The target was a PIN domain-containing protein from Methanosarcinales.

Target sequence (residues cited without a prefix): MKKDLSAYPGVVVDTGVWIEYFLETTLGRKFKEKIVESRISIYISETVVSEIFYVFCRQKGFQEAKKKINMVLDGAEVIEGREIQMIAGKYKCERAISLSDCFTMAVSKSIGSPALFKEEEEILLEINKKAFDVELFFLENI

Starting antibody Fv (heavy chain H: and light chain L:, each numbered sequentially): VH: QVQLVQSGAEVKKPGESVKVSCKASGYTFTNYLIHWVRQAPGQGLEWMGWIFPRSGKTQYNEKFKGRVTITADKSTSTAYMELSSLRSEDTAVYYCARLNNGENYWGQGTTVTVSS VL: DIQMTQSPSSLSASVGDRVTITCKASQNVFEDLAWYQQKPGKAPKLLISSASRRQSGVPSRFSGSGSGTDFTLTISSLQPEDFATYFCQQYDNEPWTFGQGTKVEIK

Co-folded model of the target and the binder:
């Protein structure tokens, strides 16, 4: 039986969710209300930092990218390490999803917290082929 | 809650085509694969292929490639399987199914009889 | 294609008996193996996934074991409602393939 996300003490948040948050979309406001304004601890992989940087750098330049990263790091803890790098590699070997998504899943596996993604075709297809060994939530469904 | 409801039985002649529908309800249609599986009388199950309704991406069992077409209509939450150039060996019950490693939902089956 | 071979093709047993059905894959399928129960006129019902993971609502008398190429479904104490046909299925590699089935009849 699947628990509601609010039942977990922490969550590992993928880049797509952060993008919605900073763009203040309907989904971004949902993340703010249900996760950011809650007591749930927020974790990210090291690749989320790089992805948020390049997305905002392309749009608004280096200063805006640095500002966005500082905002993320104020509210989230980066989980990193060789074990996580190797678990991410294993997911990439086995699954047709981006390496960055594999890192988010690797953090989730390592610390035992669920992962939160936006709905993506690649992740949904892989779940339909074979369940992942970590708890996954989609922002559209929380 | 999750339901897959299929169209009714069909009787066809060799060389004709059949199109079976599968209407889904109780879940987000675009987020799950729909598989098609058939079972000839007194025989085992045979996987035909799947569609991912979100993108329309399909995968087919090579045995049926060229004769089977699987489609989906997102606006009606309905998947379709069309089998062409029918032969007597195609007489079977055809199922649509949402097959997940932990949750399986099957339609009621559609009997297709091919006789001369 | 990965060929799935079940044994026996049929069997007769009494209520209370221990029943064992085997399934052999033509190549390694790891633990990507499911067991289904099918009653006449009905769609298959999933009993076991991942070789040994019993599905919710499935009685504890059903168990699965094995990995690689050799798999077993066991019914520890056969009940009247268990007469059915049982199929194994691999989902390691497409095309997904099923065993030809084992019919369990109660004497």
């Amino acid at each position: 039986m699947k628990k509601d996300l609010s039942a977990y003490p922490g969550v590992v948040v993928d880049t797509g969710v952060w993008i919605e948050y900073f763009l203040e979309t309907t989904l971004g406001r949902k993340f703010k209300e249900k996760i950011v304004e809650s007591r749930i601890s927020i974790y990210i992989s090291e690749t989320v930092v790089s992805e948020i940087f390049y997305v905002f750098c392309r749009q608004k330049g280096f200063q805006e990218a640095k500002k966005k990263i500082n905002m993320v790091l104020d509210g989230a803890e980066v989980i990193e390490g060789r074990e996580i790098q190797m678990i991410a590699g294993k997911y990439k070997c086995e699954r047709a999803i981006s390496l960055s998504d594999c890192f988010t899943m690797a953090v989730s596996k390592s610390i035992g917290s669920p992962a939160l993604f936006k709905e993506e075709e690649e992740i949904l297809l892989e779940i339909n082929k074979k369940a992942f060994d970590v708890e996954l939530f989609f922002l559209e469904n929380i | 809650q999750v339901q897959l409801v299929q169209s009714g039985a069909e009787v066809k002649k060799p060389g004709e085509s059949v199109k079976v529908s599968c209407k889904a309800s109780g879940y987000t249609f675009t987020n799950y694969l729909i598989h098609w599986v058939r079972q000839a009388p007194g025989q085992g199950l045979e996987w035909m292929g799947w569609i991912f309704p979100r993108s329309g991406k399909t995968q087919y069992n090579e045995k049926f490639k060229g004769r089977v077409t699987i489609t989906a209509d997102k606006s009606t939450s309905t998947a379709y399987m069309e089998l062409s150039s029918l032969r007597s060996e195609d007489t079977a019950v055809y199922y649509c199914a949402r097959l997940n490693n932990g949750e399986n939902y099957w339609g009621q089956g559609t009997t297709v009889t091919v006789s001369s | 294609d990965i060929q799935m071979t079940q044994s026996p093709s049929s069997l007769s047993a009494s209520v209370g008996d221990r029943v064992t059905i085997t399934c052999k894959a033509s190549q390694n399928v790891f633990e990507d193996l499911a067991w289904y129960q099918q009653k006449p006129g009905k769609a298959p019902k999933l009993l076991i996934s991942s070789a040994s993971r019993r599905q919710s609502g499935v009685p504890s008398r059903f168990s699965g074991s094995g990995s690689g190429t050799d798999f077993t479904l066991t019914i520890s104490s056969l009940q009247p409602e268990d007469f059915a046909t049982y199929f194994c299925q691999q989902y390691d590699n497409e095309p997904w393939t099923f065993g030809q089935g084992t019919k369990v009849e109660i004497k």

All structures and effects on binding were computed rather than measured, and reflect a prediction model's assessment of the interface.

The first candidate, H:S55→T, had greatly reduced predicted binding. In the parent sequence, this CDR-H2 serine hydrogen-bonded to target E121, whereas the threonine variant could not be placed reliably on the target. Threonine retains the hydroxyl, so its added methyl group may have crowded the site or turned that hydroxyl away from the carboxylate.

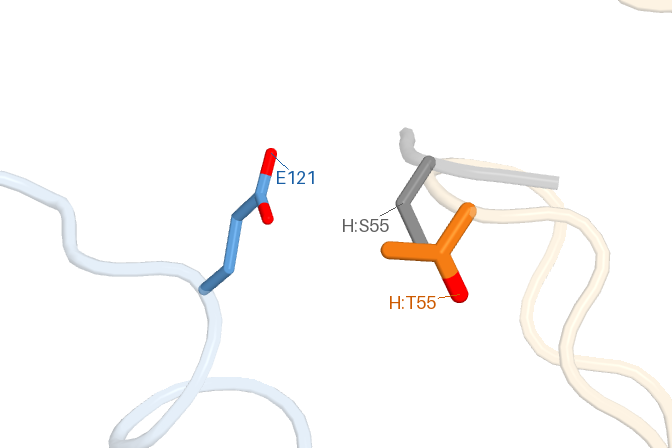
H:S55→T beside target E121, with the old side chain in gray, the new one in orange and the target in blue. Only one of the repeated predictions is pictured each time, with dashes for its possible hydrogen bonds; the text follows the consensus of the predictions, so the two can differ.

H:Y32→K + H:S55→E also sharply reduced predicted binding. H:Y32 in CDR-H1 had only grazed N128, while H:S55 had bonded to E121. No dependable complex emerged. Repulsion between the new glutamate and E121 was a plausible cause, although the lysine may have contributed.

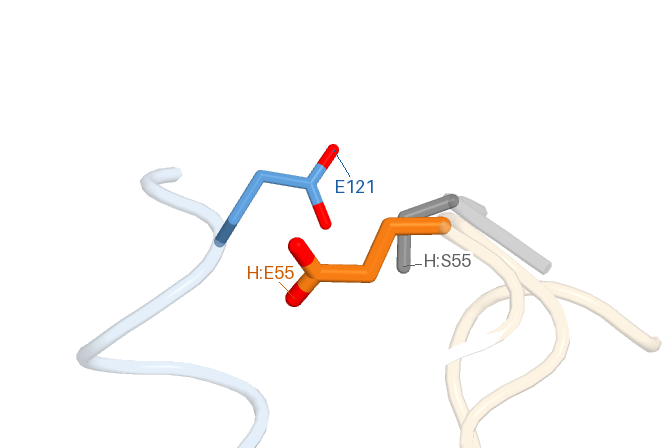
H:S55→E shown with target E121.

With H:R54→Y + L:W96→Y, predicted binding improved, and this candidate became the parent sequence. In CDR-H2, the arginine had formed a salt bridge with E119 and rested against L124. The tyrosine gave up the salt bridge and lay against both E121 and L124, suggesting that a ring suited the nonpolar parts of these helix side chains. The CDR-L3 residue at L:96 brushed K129 both before and after, and H:N101 in CDR-H3 gained contact with I127. Neither edit was tested alone.

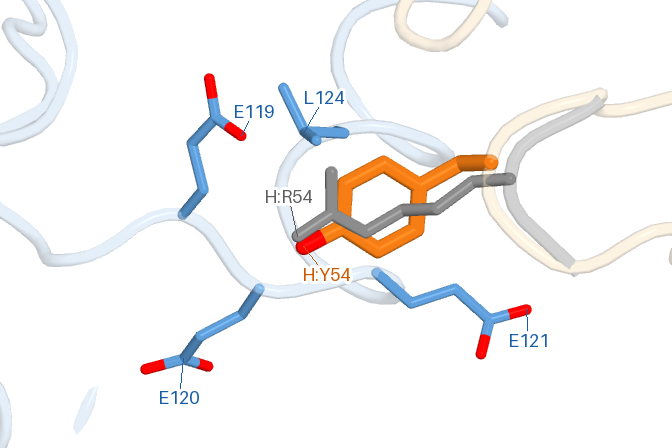
H:R54→Y among target E119, E120, E121 and L124.

H:L33→D + H:F52→L caused a large reduction in predicted binding. H:L33 in CDR-H1 had packed against L125 and N128, with a backbone hydrogen bond to the latter, and H:F52 in CDR-H2 had covered E121, L124 and L125. The candidate's binding mode was uncertain. Adding a charge while removing an aromatic ring probably disrupted the hydrophobic cover over the target leucines.

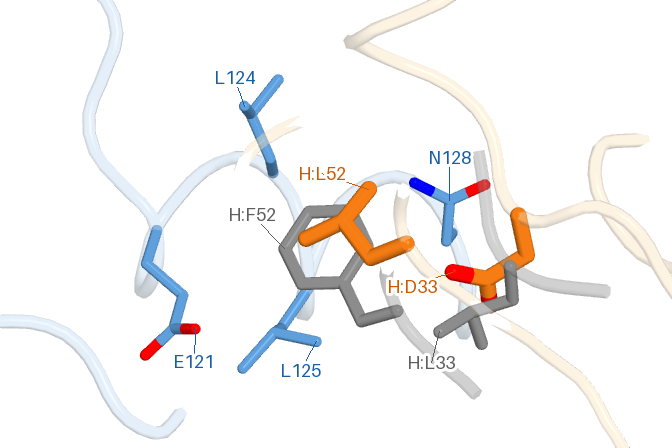
H:L33→D + H:F52→L with target E121, L124, L125 and N128.

For H:S55→K + L:D32→S + L:Y96→A, predicted binding was strongly reduced, and no trustworthy placement was found. The edits removed the serine that bonded to and lay against E121, the CDR-L1 aspartate that formed a salt bridge with K130, and a ring at the edge of K129. Lysine could in principle have paired with E121, but any such attraction did not rescue this combination.

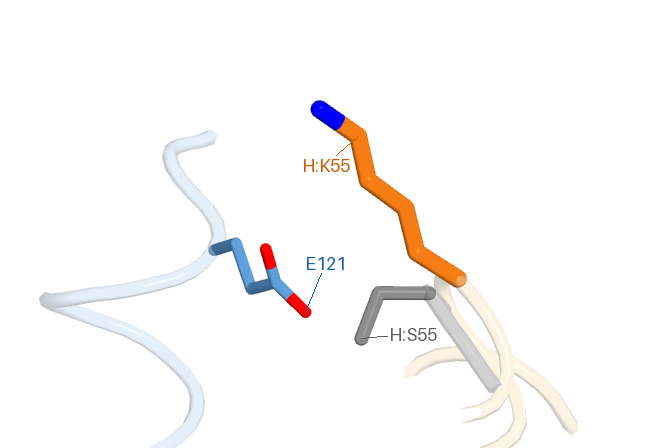
H:S55→K next to target E121.

The candidate H:N100→L + L:E94→D + L:Y96→A showed reduced predicted binding. In CDR-H3, H:N100 had skimmed the stretch from I127 to K130. Leucine settled against N128, but the neighboring H:N101 lost its contact with I127. In CDR-L3, the shorter acid at L:94 remained marginal to K129, and alanine at L:96 made no consistent contact. The new packing apparently did not offset the losses.

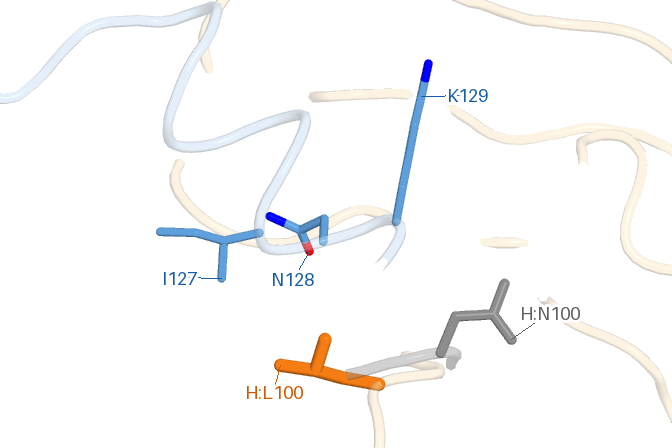
H:N100→L alongside target I127, N128 and K129.

H:L33→A + H:E103→F + L:E94→S reduced predicted binding severely and left the arrangement of the complex unresolved. H:E103 in CDR-H3 had lacked a stable target contact, and L:E94 had only just reached K129. Trimming H:L33, which had covered L125 and N128, was therefore the likeliest cause, though it was not isolated.

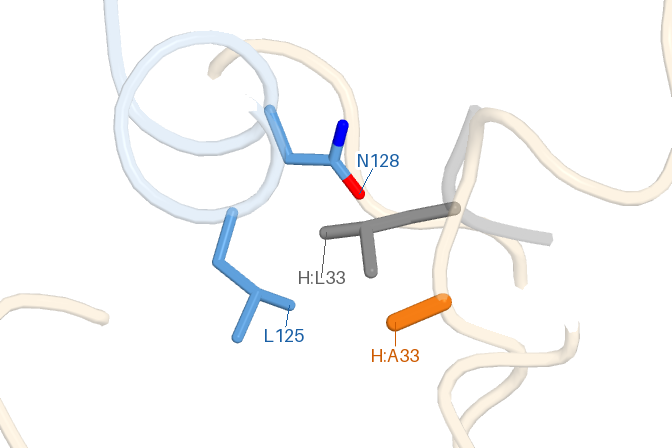
H:L33→A with target L125 and N128.

After H:K57→R + H:N100→W + H:N101→F, predicted binding was again greatly reduced. H:K57 in CDR-H2 had lain at the fringe of E121 and L125, H:N100 had loosely bordered I127 to K130, and H:N101 had rested on I127. Two adjacent aromatic side chains may have been too bulky for this part of CDR-H3, but there was no reliable structure in which to check this.

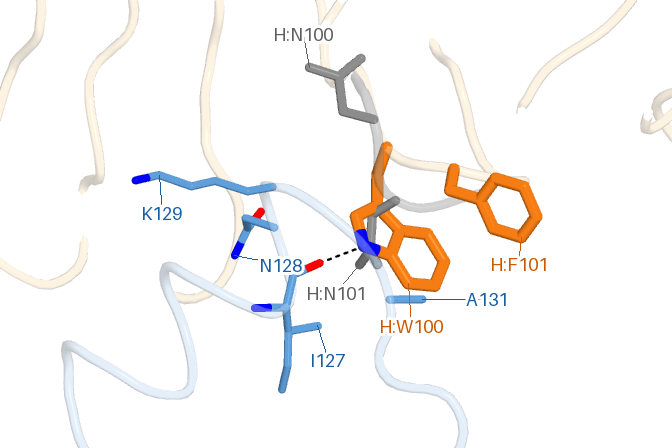
H:N100→W + H:N101→F near target I127, N128, K129 and A131.

Combining H:N31→K + H:F52→Y + H:N100→S gave a steep reduction in predicted binding, with no well-defined complex. H:N31 in CDR-H1 had hydrogen-bonded to E119 and, through its backbone, to N128, while H:N100 had made only glancing contacts. Tyrosine at H:52 added a hydroxyl to the ring covering E121, L124 and L125, which could have been costly if buried without a partner.

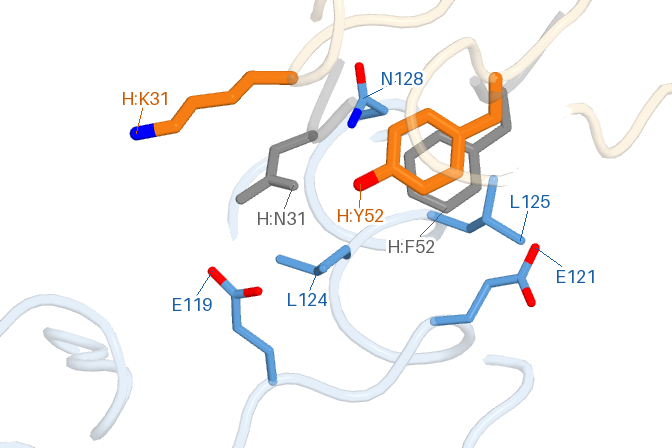
H:N31→K + H:F52→Y with target E119, E121, L124, L125 and N128.

H:L33→S + H:F52→Y + H:N100→F likewise left predicted binding much reduced. Both residues that had shared L125 became more polar, and a large ring replaced the lightly engaged H:N100. The new contacts could not be assigned with confidence, but the result was consistent with a need for nonpolar side chains over the target leucines.

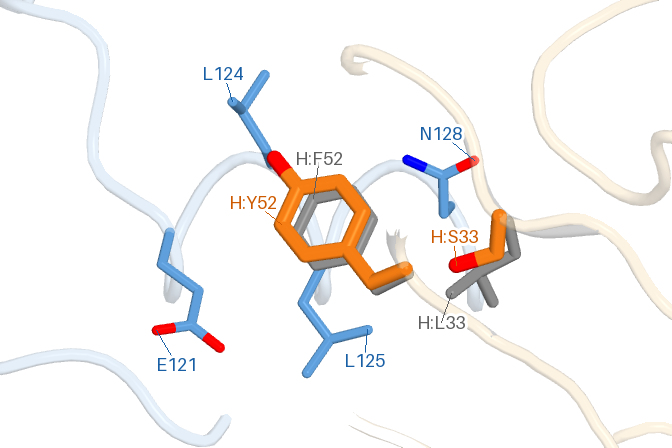
H:L33→S + H:F52→Y, overlaid on the pose of the parent sequence, with target E121, L124, L125 and N128.

In the candidate H:F52→L + L:D32→T + L:Y96→V, predicted binding was reduced. Leucine at H:52 still met L124 and L125 but no longer reached E121. Neither new light-chain residue held a steady contact, so the salt bridge from L:32 to K130 disappeared. H:L33 also lost L125, and H:N101 lost I127. These losses seemingly outweighed new packing of H:N31 against L124 and of H:Y54 against E119, whose backbone the tyrosine also hydrogen-bonded.

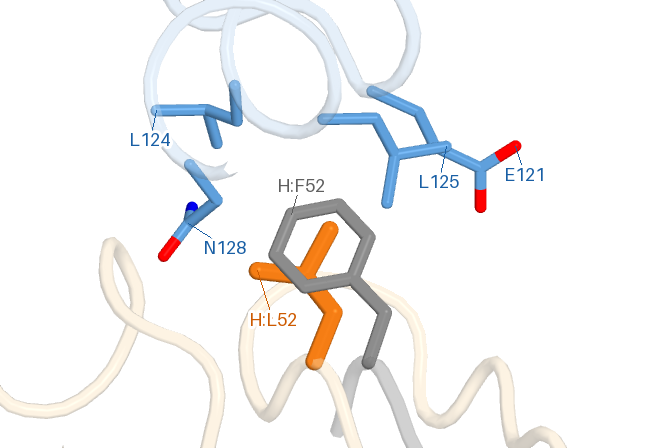
H:F52→L among target E121, L124, L125 and N128.

The single edit L:D32→F improved predicted binding and was carried forward. Phenylalanine surrendered the salt bridge to K130 but stayed against that lysine and extended to target E94 and R95. Elsewhere, H:W50 gained packing with K129, H:N100 formed a backbone-to-backbone hydrogen bond with A131, and H:N101 hydrogen-bonded to N128. Long charged side chains have hydrocarbon stems, and covering these with a ring was probably worth more than an exposed ion pair.

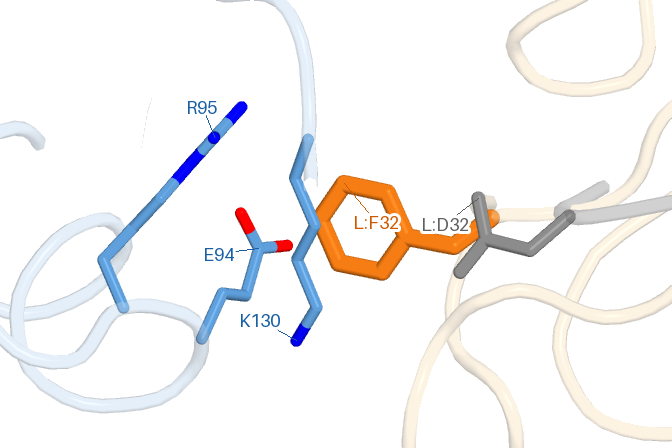
L:D32→F beside target E94, R95 and K130.

With H:N31→K + H:N100→S + H:N104→D, predicted binding improved further, and all three edits entered the parent sequence. Lysine at H:31 replaced the hydrogen bond to E119 with a salt bridge and kept the backbone bond to N128. Serine at H:100 exchanged the backbone bond to A131 for packing and a hydrogen bond with N128, interactions that H:N101 lost. H:S55 no longer packed against E121 but kept its hydrogen bond, and H:104 in CDR-H3 had no lasting contact in either form. The gain could not be assigned to one edit. However, H:N31→K + H:N100→S had earlier fared poorly alongside H:F52→Y, which pointed to that tyrosine as the liability, although the backgrounds differed.

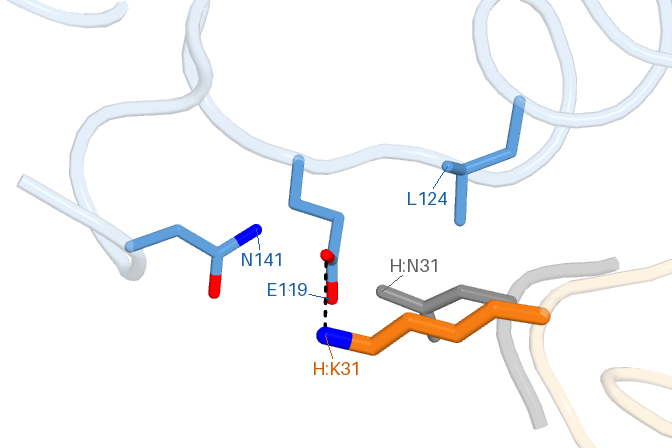
H:N31→K with target E119, L124 and N141.

H:K31→N + H:Y54→R + L:F32→D, which restored three starting residues, greatly reduced predicted binding. H:N31 returned to hydrogen bonding with E119 and also met L124. H:R54 regained its salt bridge to E119 while lying against E121 and L124, and L:D32 paired with K130 again. However, L:32 lost target E94 and R95, L:F30 lost C93 and E94, and a potentially repulsive approach of L:E31 to E94 also vanished. The recovered salt bridges apparently did not compensate for CDR-L1 withdrawing from this patch, though the heavy-chain edits may have shared the cost.

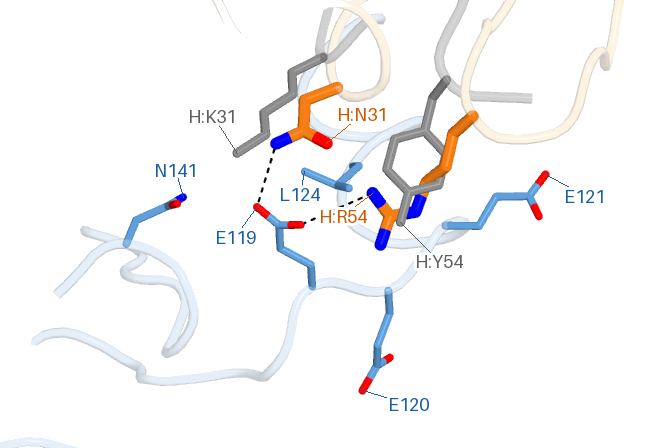
H:K31→N + H:Y54→R with target E119, E120, E121, L124 and N141.

For H:L99→D + L:F30→Y, predicted binding was strongly reduced, and the parent sequence was retained. L:F30 in CDR-L1 had rested on C93 and E94, whereas tyrosine made no persistent contact. L:E31 and L:F32 also parted from target E94. In CDR-H3, H:99 remained peripheral to N128, but H:S100 lost its packing there. A new hydrogen bond from H:K31 to N141, and packing of H:S55 against E121 and H:K57 against L125, did not make up the difference. The added hydroxyl may have dislodged CDR-L1, or the new charge may have unsettled CDR-H3.

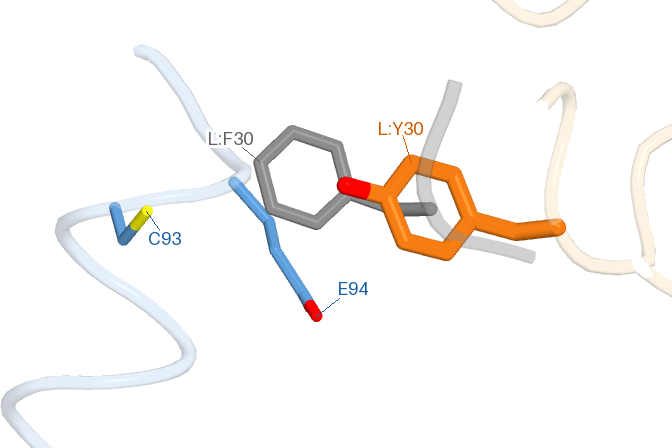
L:F30→Y next to target C93 and E94.

The best design overall carried H:N31→K + H:R54→Y + H:N100→S + H:N104→D + L:D32→F + L:W96→Y. Its predicted binding was greatly improved over that of the starting Fv, and its interface was modelled with confidence.

Final sequence: VH: QVQLVQSGAEVKKPGESVKVSCKASGYTFTKYLIHWVRQAPGQGLEWMGWIFPYSGKTQYNEKFKGRVTITADKSTSTAYMELSSLRSEDTAVYYCARLSNGEDYWGQGTTVTVSS VL: DIQMTQSPSSLSASVGDRVTITCKASQNVFEFLAWYQQKPGKAPKLLISSASRRQSGVPSRFSGSGSGTDFTLTISSLQPEDFATYFCQQYDNEPYTFGQGTKVEIK

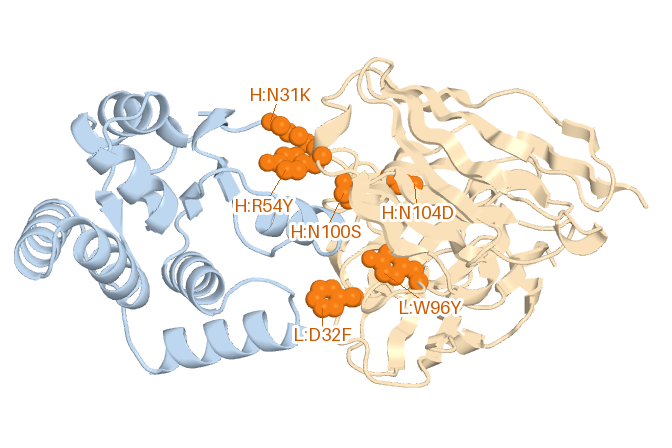
The whole final complex, with the target in pale blue, the binder in pale orange and the side chains that differ from the start as orange spheres.

Taken together, the predictions favored a hydrophobic cover over target L124 and L125, supplied by H:L33, H:W50, H:F52 and H:Y54, with matched polar groups around it. These were a lysine at H:31 for E119, a small serine at H:55 for E121, and a serine at H:100 that joined the backbones of H:31 and H:33 in bonding to N128. On the light chain, they favored phenylalanines at L:30 and L:32, spanning target C93, E94, R95 and K130, with L:D32→F the only gain traced to a single edit. In the final model, L:Y91 also lay against K130, while the acidic L:D92 and L:E94 paired with K130 and K129, respectively.

The predictions disfavored enlarging H:S55, even to threonine. On the less direct evidence of combined edits, they also disfavored small or polar residues at H:33, leucine or tyrosine at H:52, bulky residues at H:100 and H:101, small aliphatic residues at L:96, and tyrosine at L:30 together with aspartate at H:99. Although this target surface was rich in charge, opposite charges were not always the preferred partners: the best-ranked designs carried aromatic rings at H:54 and L:32, where the starting Fv had formed salt bridges.